Researcher: The target is aryl-sulfate sulfotransferase from Tardiphaga: MPNLRKPTKPRKQTFSRTDRTSTSVSLEDAFWEALTEIASEAGMSRLALIRRIDCDRVHFNLTSAIRVSVVEHFIAKYRSATGANGRTPS

The starting design is a 64-residue minibinder: SPYANEFSPRDAQAFAEAFRRDPGKSAREVAREIVRRAFPYMEGEEREEFIDDIARILEEAKNA

Predicted complex (target, then binder):
Amino acid sequence: MPNLRKPTKPRKQTFSRTDRTSTSVSLEDAFWEALTEIASEAGMSRLALIRRIDCDRVHFNLTSAIRVSVVEHFIAKYRSATGANGRTPS
Amino acid sequence: SPYANEFSPRDAQAFAEAFRRDPGKSAREVAREIVRRAFPYMEGEEREEFIDDIARILEEAKNA
């Protein structure tokens, strides 16, 4: 298994939903940074990305949906880049 | 601080690569290890759903 960095405690941020209720998301700083990167690639704000994930999710928990979306994004990005490199084992 | 390191979502790429190279582990075994080490505060049904989702993603990455 790869060498993992020590995990840190999640940080909480509260957002207003479109129905004007409040919700909160607790994520490590690295996940907050990753969301910003993903949102930038999609041409939207981080808040807009979170709201889209909230709208489209099948999970009951918004935080869980965000974490899965982030991990899936980076795994899929690796697969695409590896194929695009065209490297042969020689 | 030399101990300020934390799990990054980019570490998931390293897990996918390790899974692809290790025929002796199932996708679920790798996913469980990811969650155990990187998300120790996740519990209950949320944890099991995350493990299942990670395993699915790893399997798709291996087969593509």
């Amino acid at each position: 298994m790869p060498n993992l960095r020590k995990p840190t405690k999640p940080r909480k941020q509260t957002f207003s939903r479109t129905d004007r209720t409040s919700t909160s998301v607790s994520l490590e700083d690295a996940f907050w940074e990753a969301l910003t990167e993903i949102a930038s690639e999609a041409g939207m704000s981080r808040l807009a990305l979170i709201r889209r994930i909230d709208c489209d999710r099948v999970h009951f928990n918004l935080t869980s949906a965000i974490r899965v979306s982030v991990v899936e994004h980076f795994i899929a990005k690796y697969r695409s880049a590896t194929g695009a490199n065209g490297r042969t084992p020689s | 601080s030399p101990y300020a390191n934390e799990f990054s979502p980019r570490d998931a790429q390293a897990f996918a690569e390790a899974f692809r190279r290790d025929p002796g582990k199932s996708a679920r075994e790798v996913a469980r290890e990811i969650v155990r080490r990187a998300f120790p505060y996740m519990e209950g049904e949320e944890r099991e759903e995350f493990i299942d989702d990670i395993a699915r993603i790893l399997e798709e990455a291996k087969n593509a």

How does it sit?

Modeller: Every structure and outcome here is a computed prediction, with nothing measured in a lab. The binder's first and third helices lie against the target's helical surface, including Val71, Phe74 and Ile75, while its loops meet the target's N-terminal stretch. Binder Arg10 and Asp11 form salt bridges with target Glu37 and Arg5, respectively.

Researcher: Does the binder attach better after Pro9Trp/Ile57Tyr?

Modeller: No, it is predicted to attach less well. Pro9 nestles against target Ala30, Phe31, Ala34, Val70 and Phe74, and Ile57 against target Glu72 and Ile75. Large rings may crowd these sites, but the mutant cannot be placed reliably, and neither change is isolated.

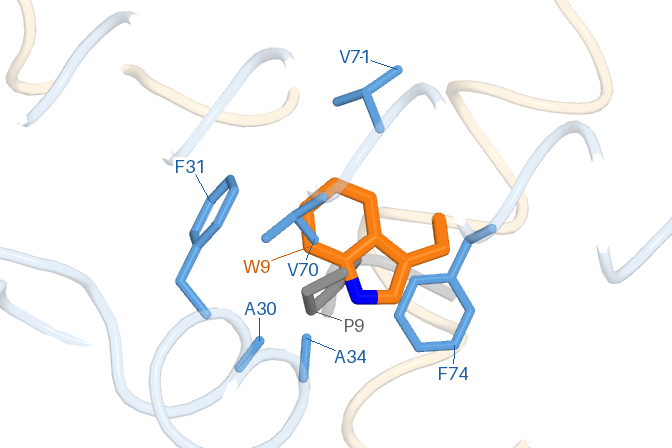
Pro9Trp, with the old side chain gray, the new one orange, and target residues including Phe31 and Phe74 blue. The close-ups each come from a single predicted structure, whose polar contacts are dashed; the discussion ignores those that don't recur across predictions.

Researcher: Would Asn5Gln/Gln13Glu hurt the grip?

Modeller: No, binding is expected to hold steady. Loop residue 5 now only grazes target Arg5. Glu13 cannot donate glutamine's hydrogen bond to the target's Phe74 backbone, but still rests against Phe74 and Tyr78, which may suffice.

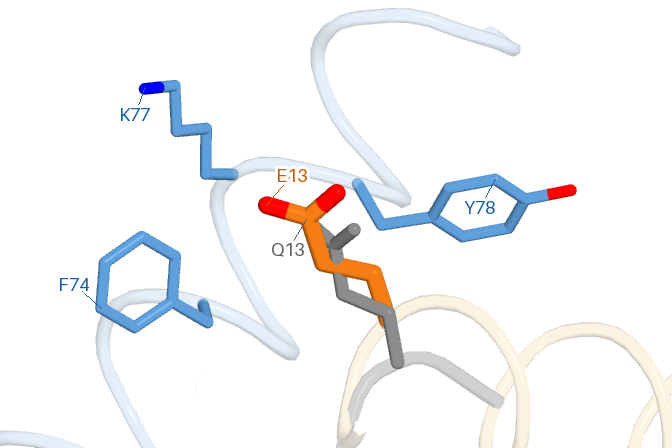
Gln13Glu beside target Phe74, Lys77 and Tyr78.

Researcher: How does Ala38Trp alter the interaction?

Modeller: The predicted interaction is essentially unaltered. Ala38, in the second helix, skims target Leu4 and Pro7, and tryptophan finds no lasting partner. Binder Pro9 also loses target Ala34.

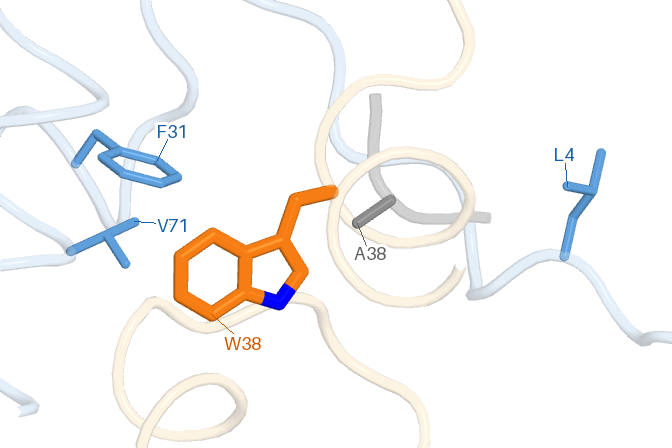
Ala38Trp with target Leu4, Phe31 and Val71.

Researcher: Does Ala38Ser/Glu49Asp gain or lose affinity?

Modeller: Neither, as modelled. Ser38 only brushes target Pro7, and residue 49 has no stable contact before or after. The binder shifts, its Phe39 gaining target Glu28 and its Glu17 losing its packing against target Tyr78.

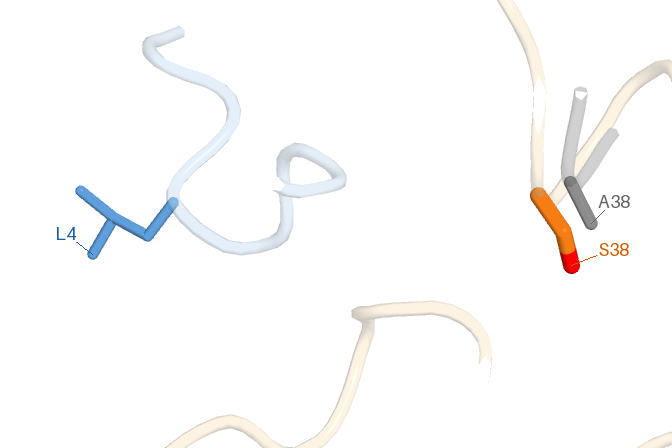
Ala38Ser near target Leu4.

Researcher: Is Arg37Lys/Tyr41Asp the better binder?

Modeller: No, it is predicted to be comparable. Arg37 leans on target Leu4, and Tyr41 on target Pro10 and Arg67. Neither replacement keeps those contacts, so they seem dispensable in this pose.

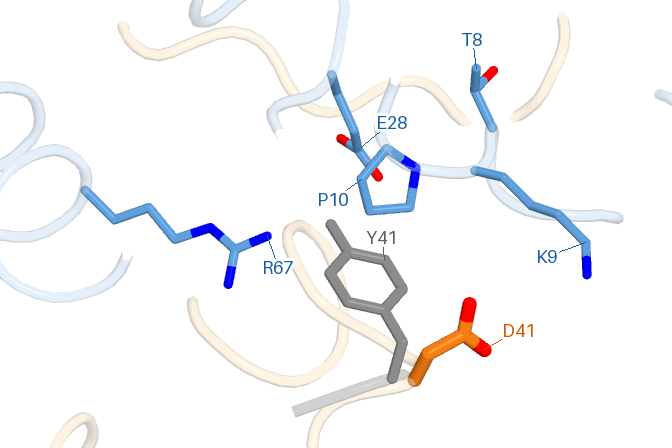
Tyr41Asp with target Pro10, Glu28 and Arg67.

Researcher: Does Glu6Ser/Pro9Ala attach better?

Modeller: Yes, it is predicted to attach better, and becomes the current lead. Glu6 hydrogen-bonds to target Thr8 and Ala30 but sits near the like-charged Asp29. In a shifted pose, Ser6 keeps a backbone bond to target Arg5 and bonds to Glu33, Ala34 and Glu37. Ala9 leaves proline's site for target Tyr78. Charge relief or a freer backbone could help, but neither change can be credited alone.

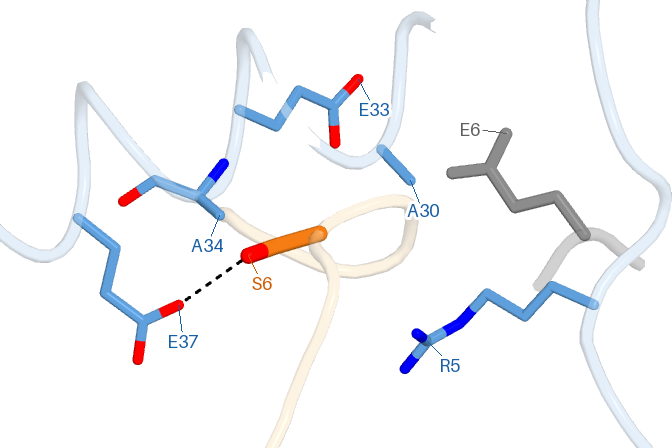
Glu6Ser near target Arg5, Glu33 and Glu37, with the old binder laid onto the new pose.

Researcher: Would Phe7Arg/Glu49Asp hurt the grip?

Modeller: Yes, predicted binding weakens greatly, leaving no dependable pose. In the current lead, Phe7 lies against target Val70, Val71 and Phe74, and Glu49 now hydrogen-bonds to target Ser64. A charge probably suits that nonpolar patch poorly, although the shorter aspartate may also cost a bond.

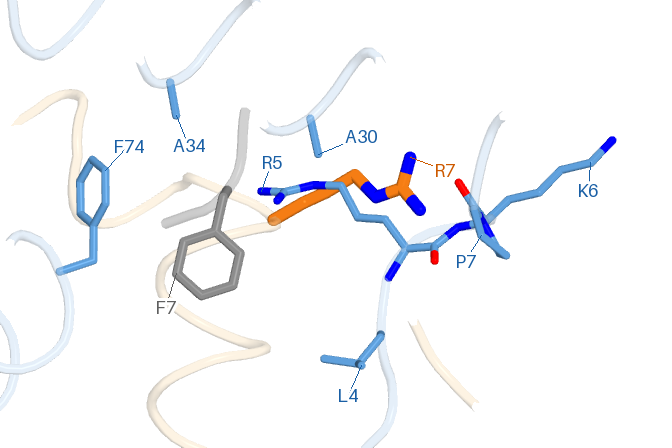
Phe7Arg laid onto the earlier pose, near target Ala30, Ala34 and Phe74.

Researcher: What does Tyr41Asn do to the interaction?

Modeller: The computed interaction is sharply diminished, and the placement becomes uncertain. Tyr41 now lies along target Pro7, Thr8, Lys9 and Pro10, a stretch asparagine is probably too small to cover. The earlier tolerance of aspartate suggests that the ring matters more in this pose.

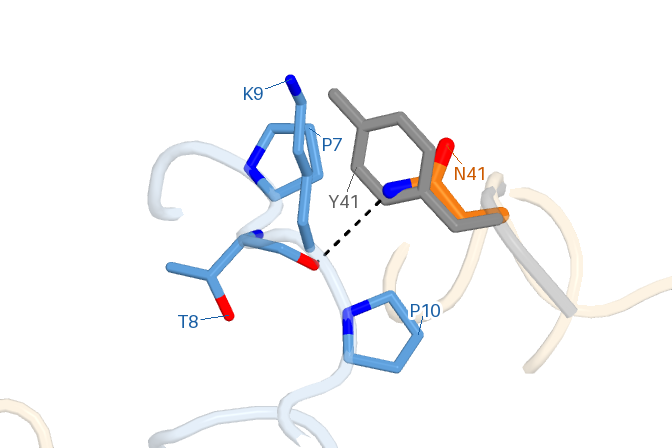
Tyr41Asn beside target Pro7 through Pro10.

Researcher: Does Ile57Ala gain or lose affinity?

Modeller: It loses predicted affinity. Ile57, in the third helix, spans target Val71, Glu72 and Ile75. Alanine plausibly leaves a gap, though there is no trustworthy pose to confirm it.

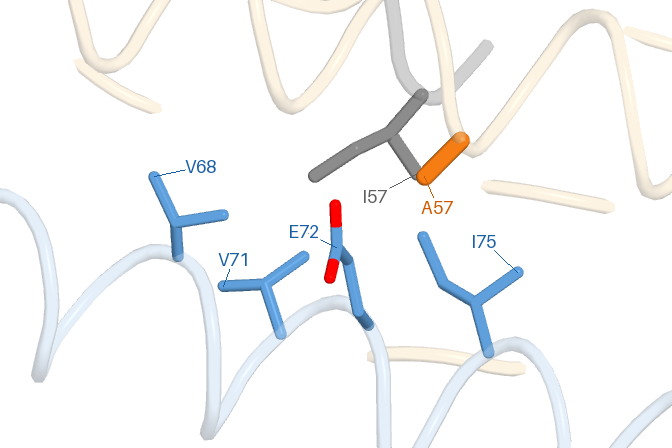
Ile57Ala facing target Val71, Glu72 and Ile75.

Researcher: Is Asp11Met the better binder?

Modeller: No, it is predicted to be worse, with no settled placement. Asp11, in the first helix, touches target Leu4 and pairs with target Arg5. Neutral methionine cannot form that salt bridge, a likely reason for the loss.

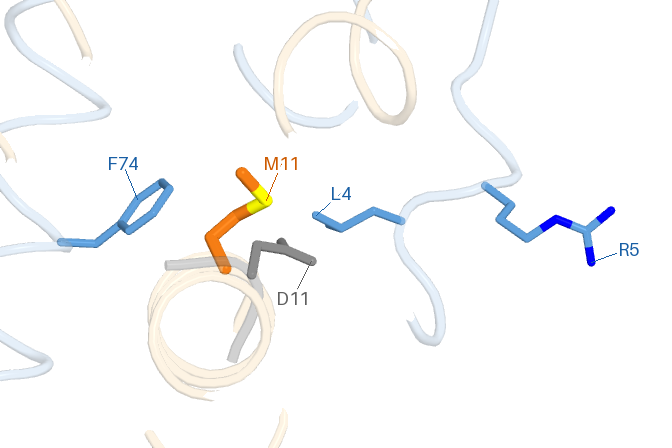
Asp11Met with target Leu4, Arg5 and Phe74.

Researcher: Does Phe7Trp attach better?

Modeller: No, it is expected to attach less well, and its pose is unresolved. Besides its nonpolar contacts, Phe7 shares a backbone hydrogen bond with target Ala30. Tryptophan is aromatic too, so size and shape probably matter here as well.

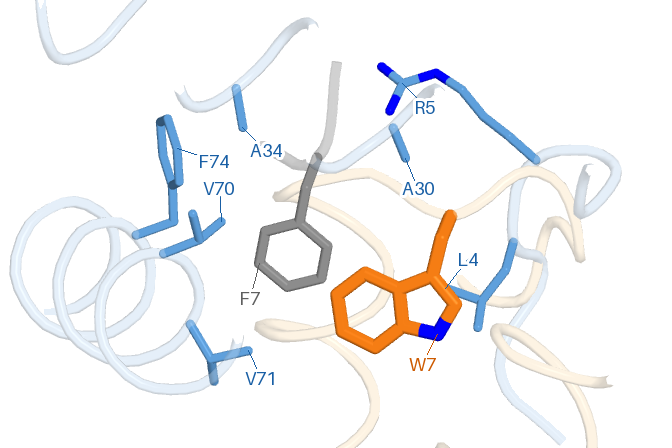
Phe7Trp laid onto the earlier pose, near target Val70, Val71 and Phe74.

Researcher: Would Ser6Trp/Gln13Tyr hurt the grip?

Modeller: Yes, modelled binding is much weaker, without a credible pose. Tryptophan lacks the small hydroxyl that Ser6 offers around target Glu33, Ala34 and Glu37, while tyrosine adds bulk where Gln13 meets target Tyr78. Either could be responsible.

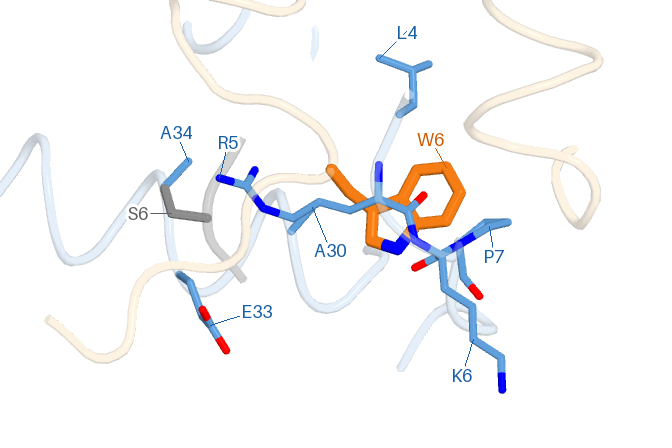
Ser6Trp laid onto the earlier pose, near target Arg5, Glu33 and Ala34.

Researcher: How does Ile54Thr alter the interaction?

Modeller: The predicted interaction is greatly enhanced, making this the current lead. Ile54, in the third helix, presses against target Val71, which the smaller, more polar threonine hardly reaches. Binder Ala61 also loses a backbone bond to target Arg79. These contacts do not explain the gain.

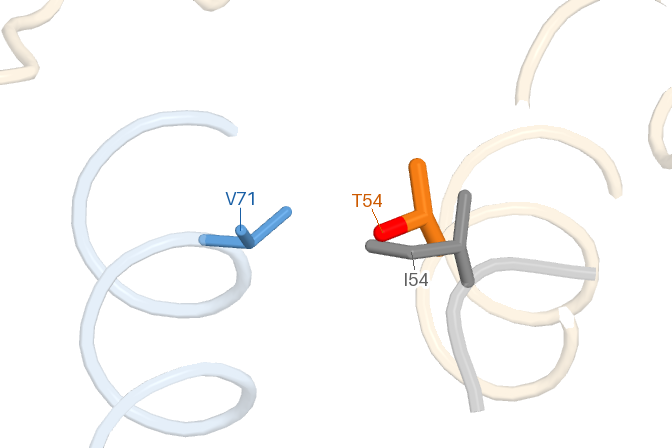
Ile54Thr beside target Val71.

Researcher: Does Gln13Val/Met42Leu gain or lose affinity?

Modeller: It loses a great deal of predicted affinity. Val13 retains target Tyr78, but branched Leu42 scarcely reaches target Arg67, where methionine rests. Binder Asn5 and Ser6 each lose a hydrogen bond, and binder Glu60 approaches the like-charged target Glu72. The cost may be spread across the interface, and cannot be assigned to one change.

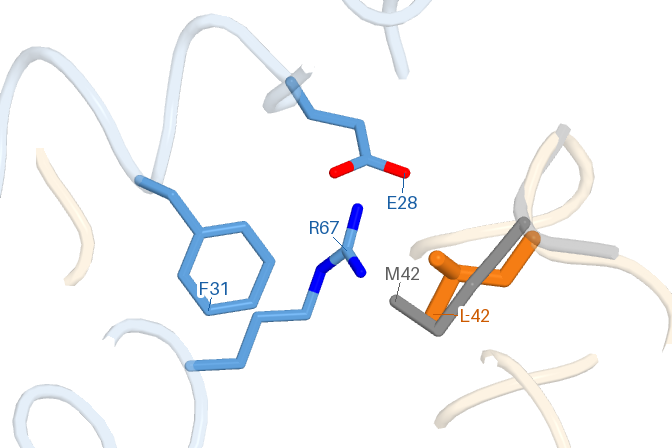
Met42Leu with target Glu28, Phe31 and Arg67.

Researcher: Is Ala12Leu/Ala38Gly the better binder?

Modeller: Yes, it is predicted to be better, and becomes the current lead. Ala12 touches target Phe74 and Ile75, whereas leucine meets Val71 and Ile75. Residue 38 still only skims target Pro7. The pose shifts, with binder Asn5 and Phe7 now bonding backbone to backbone with target Lys6. Leucine plausibly suits the nonpolar surface, but glycine's flexibility may contribute.

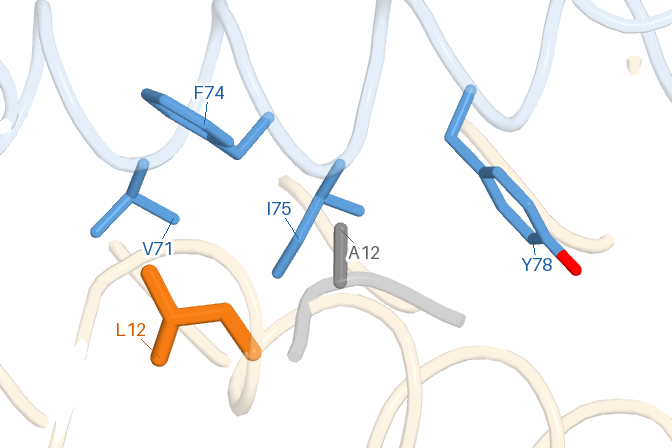
Ala12Leu facing target Val71, Phe74 and Ile75.

Researcher: Does Ala18Leu/Arg37Tyr attach better?

Modeller: No, predicted attachment is about as before. Residue 18 has no persistent contact either way. Arg37 only brushes the target's N-terminal stretch, and tyrosine only its Pro7, so both positions seem peripheral. Binder Ala4 loses its backbone bond to target Arg5 without evident cost.

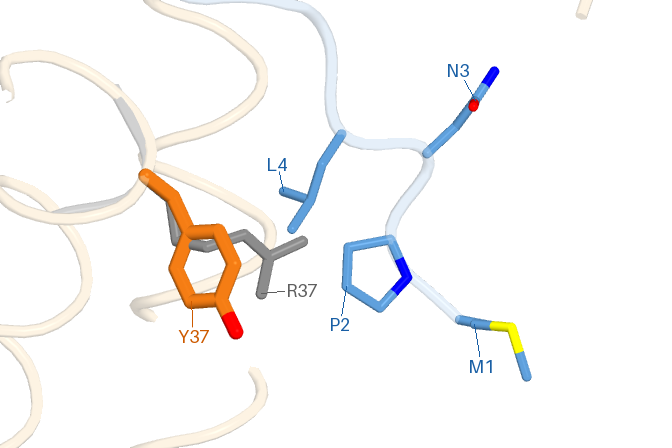
Arg37Tyr near target Met1 through Leu4.

Researcher: Would Ser6Glu hurt the grip?

Modeller: No, binding is expected to hold steady. Ser6 now just grazes target Arg5, Lys6 and Thr8. Glutamate settles against Thr8 but nears the acidic target Asp29 and Glu33, effects that may cancel. Any earlier advantage of serine seems to depend on the pose.

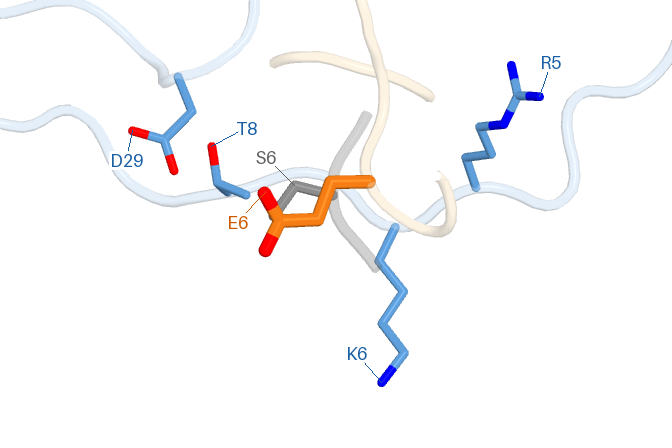
Ser6Glu with target Arg5, Lys6, Thr8 and Asp29.

Researcher: Which design is best overall?

Modeller: The one carrying Glu6Ser/Pro9Ala/Ala12Leu/Ala38Gly/Ile54Thr, predicted to bind far better than the start, with a confidently modelled interface: SPYANSFSARDLQAFAEAFRRDPGKSAREVAREIVRRGFPYMEGEEREEFIDDTARILEEAKNA

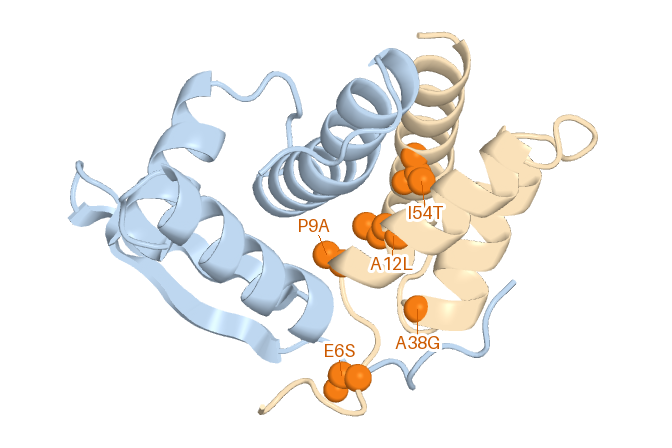
The final complex, with the target pale blue, the binder pale orange and side chains that differ from the start as orange spheres.

Researcher: What does this target want from a binder?

Modeller: The predictions favor well-fitted nonpolar side chains over target Phe31, Val71, Phe74 and Ile75, supplied by binder Ala9, Leu12, Phe39, Phe50 and Ile57. Around them, binder Arg10 and Glu46 pair with target Glu37 and Arg67. The target's N-terminal stretch takes backbone hydrogen bonds from the binder's opening loop and packing from its Tyr41.

On the binder, they also favor keeping phenylalanine at 7 and aspartate at 11, and threonine over isoleucine at 54, though that last preference is unexplained. They discourage enlarging Phe7, trimming Ile57, or removing Tyr41's ring once it lines the target's loop. Paired changes cast less certain doubt on tryptophan at 6 or 9, arginine at 7, valine or tyrosine at 13, leucine at 42 and tyrosine at 57. Extra bulk at 18, 37 or 38 brings no predicted gain, and any preference needs rechecking when the pose shifts.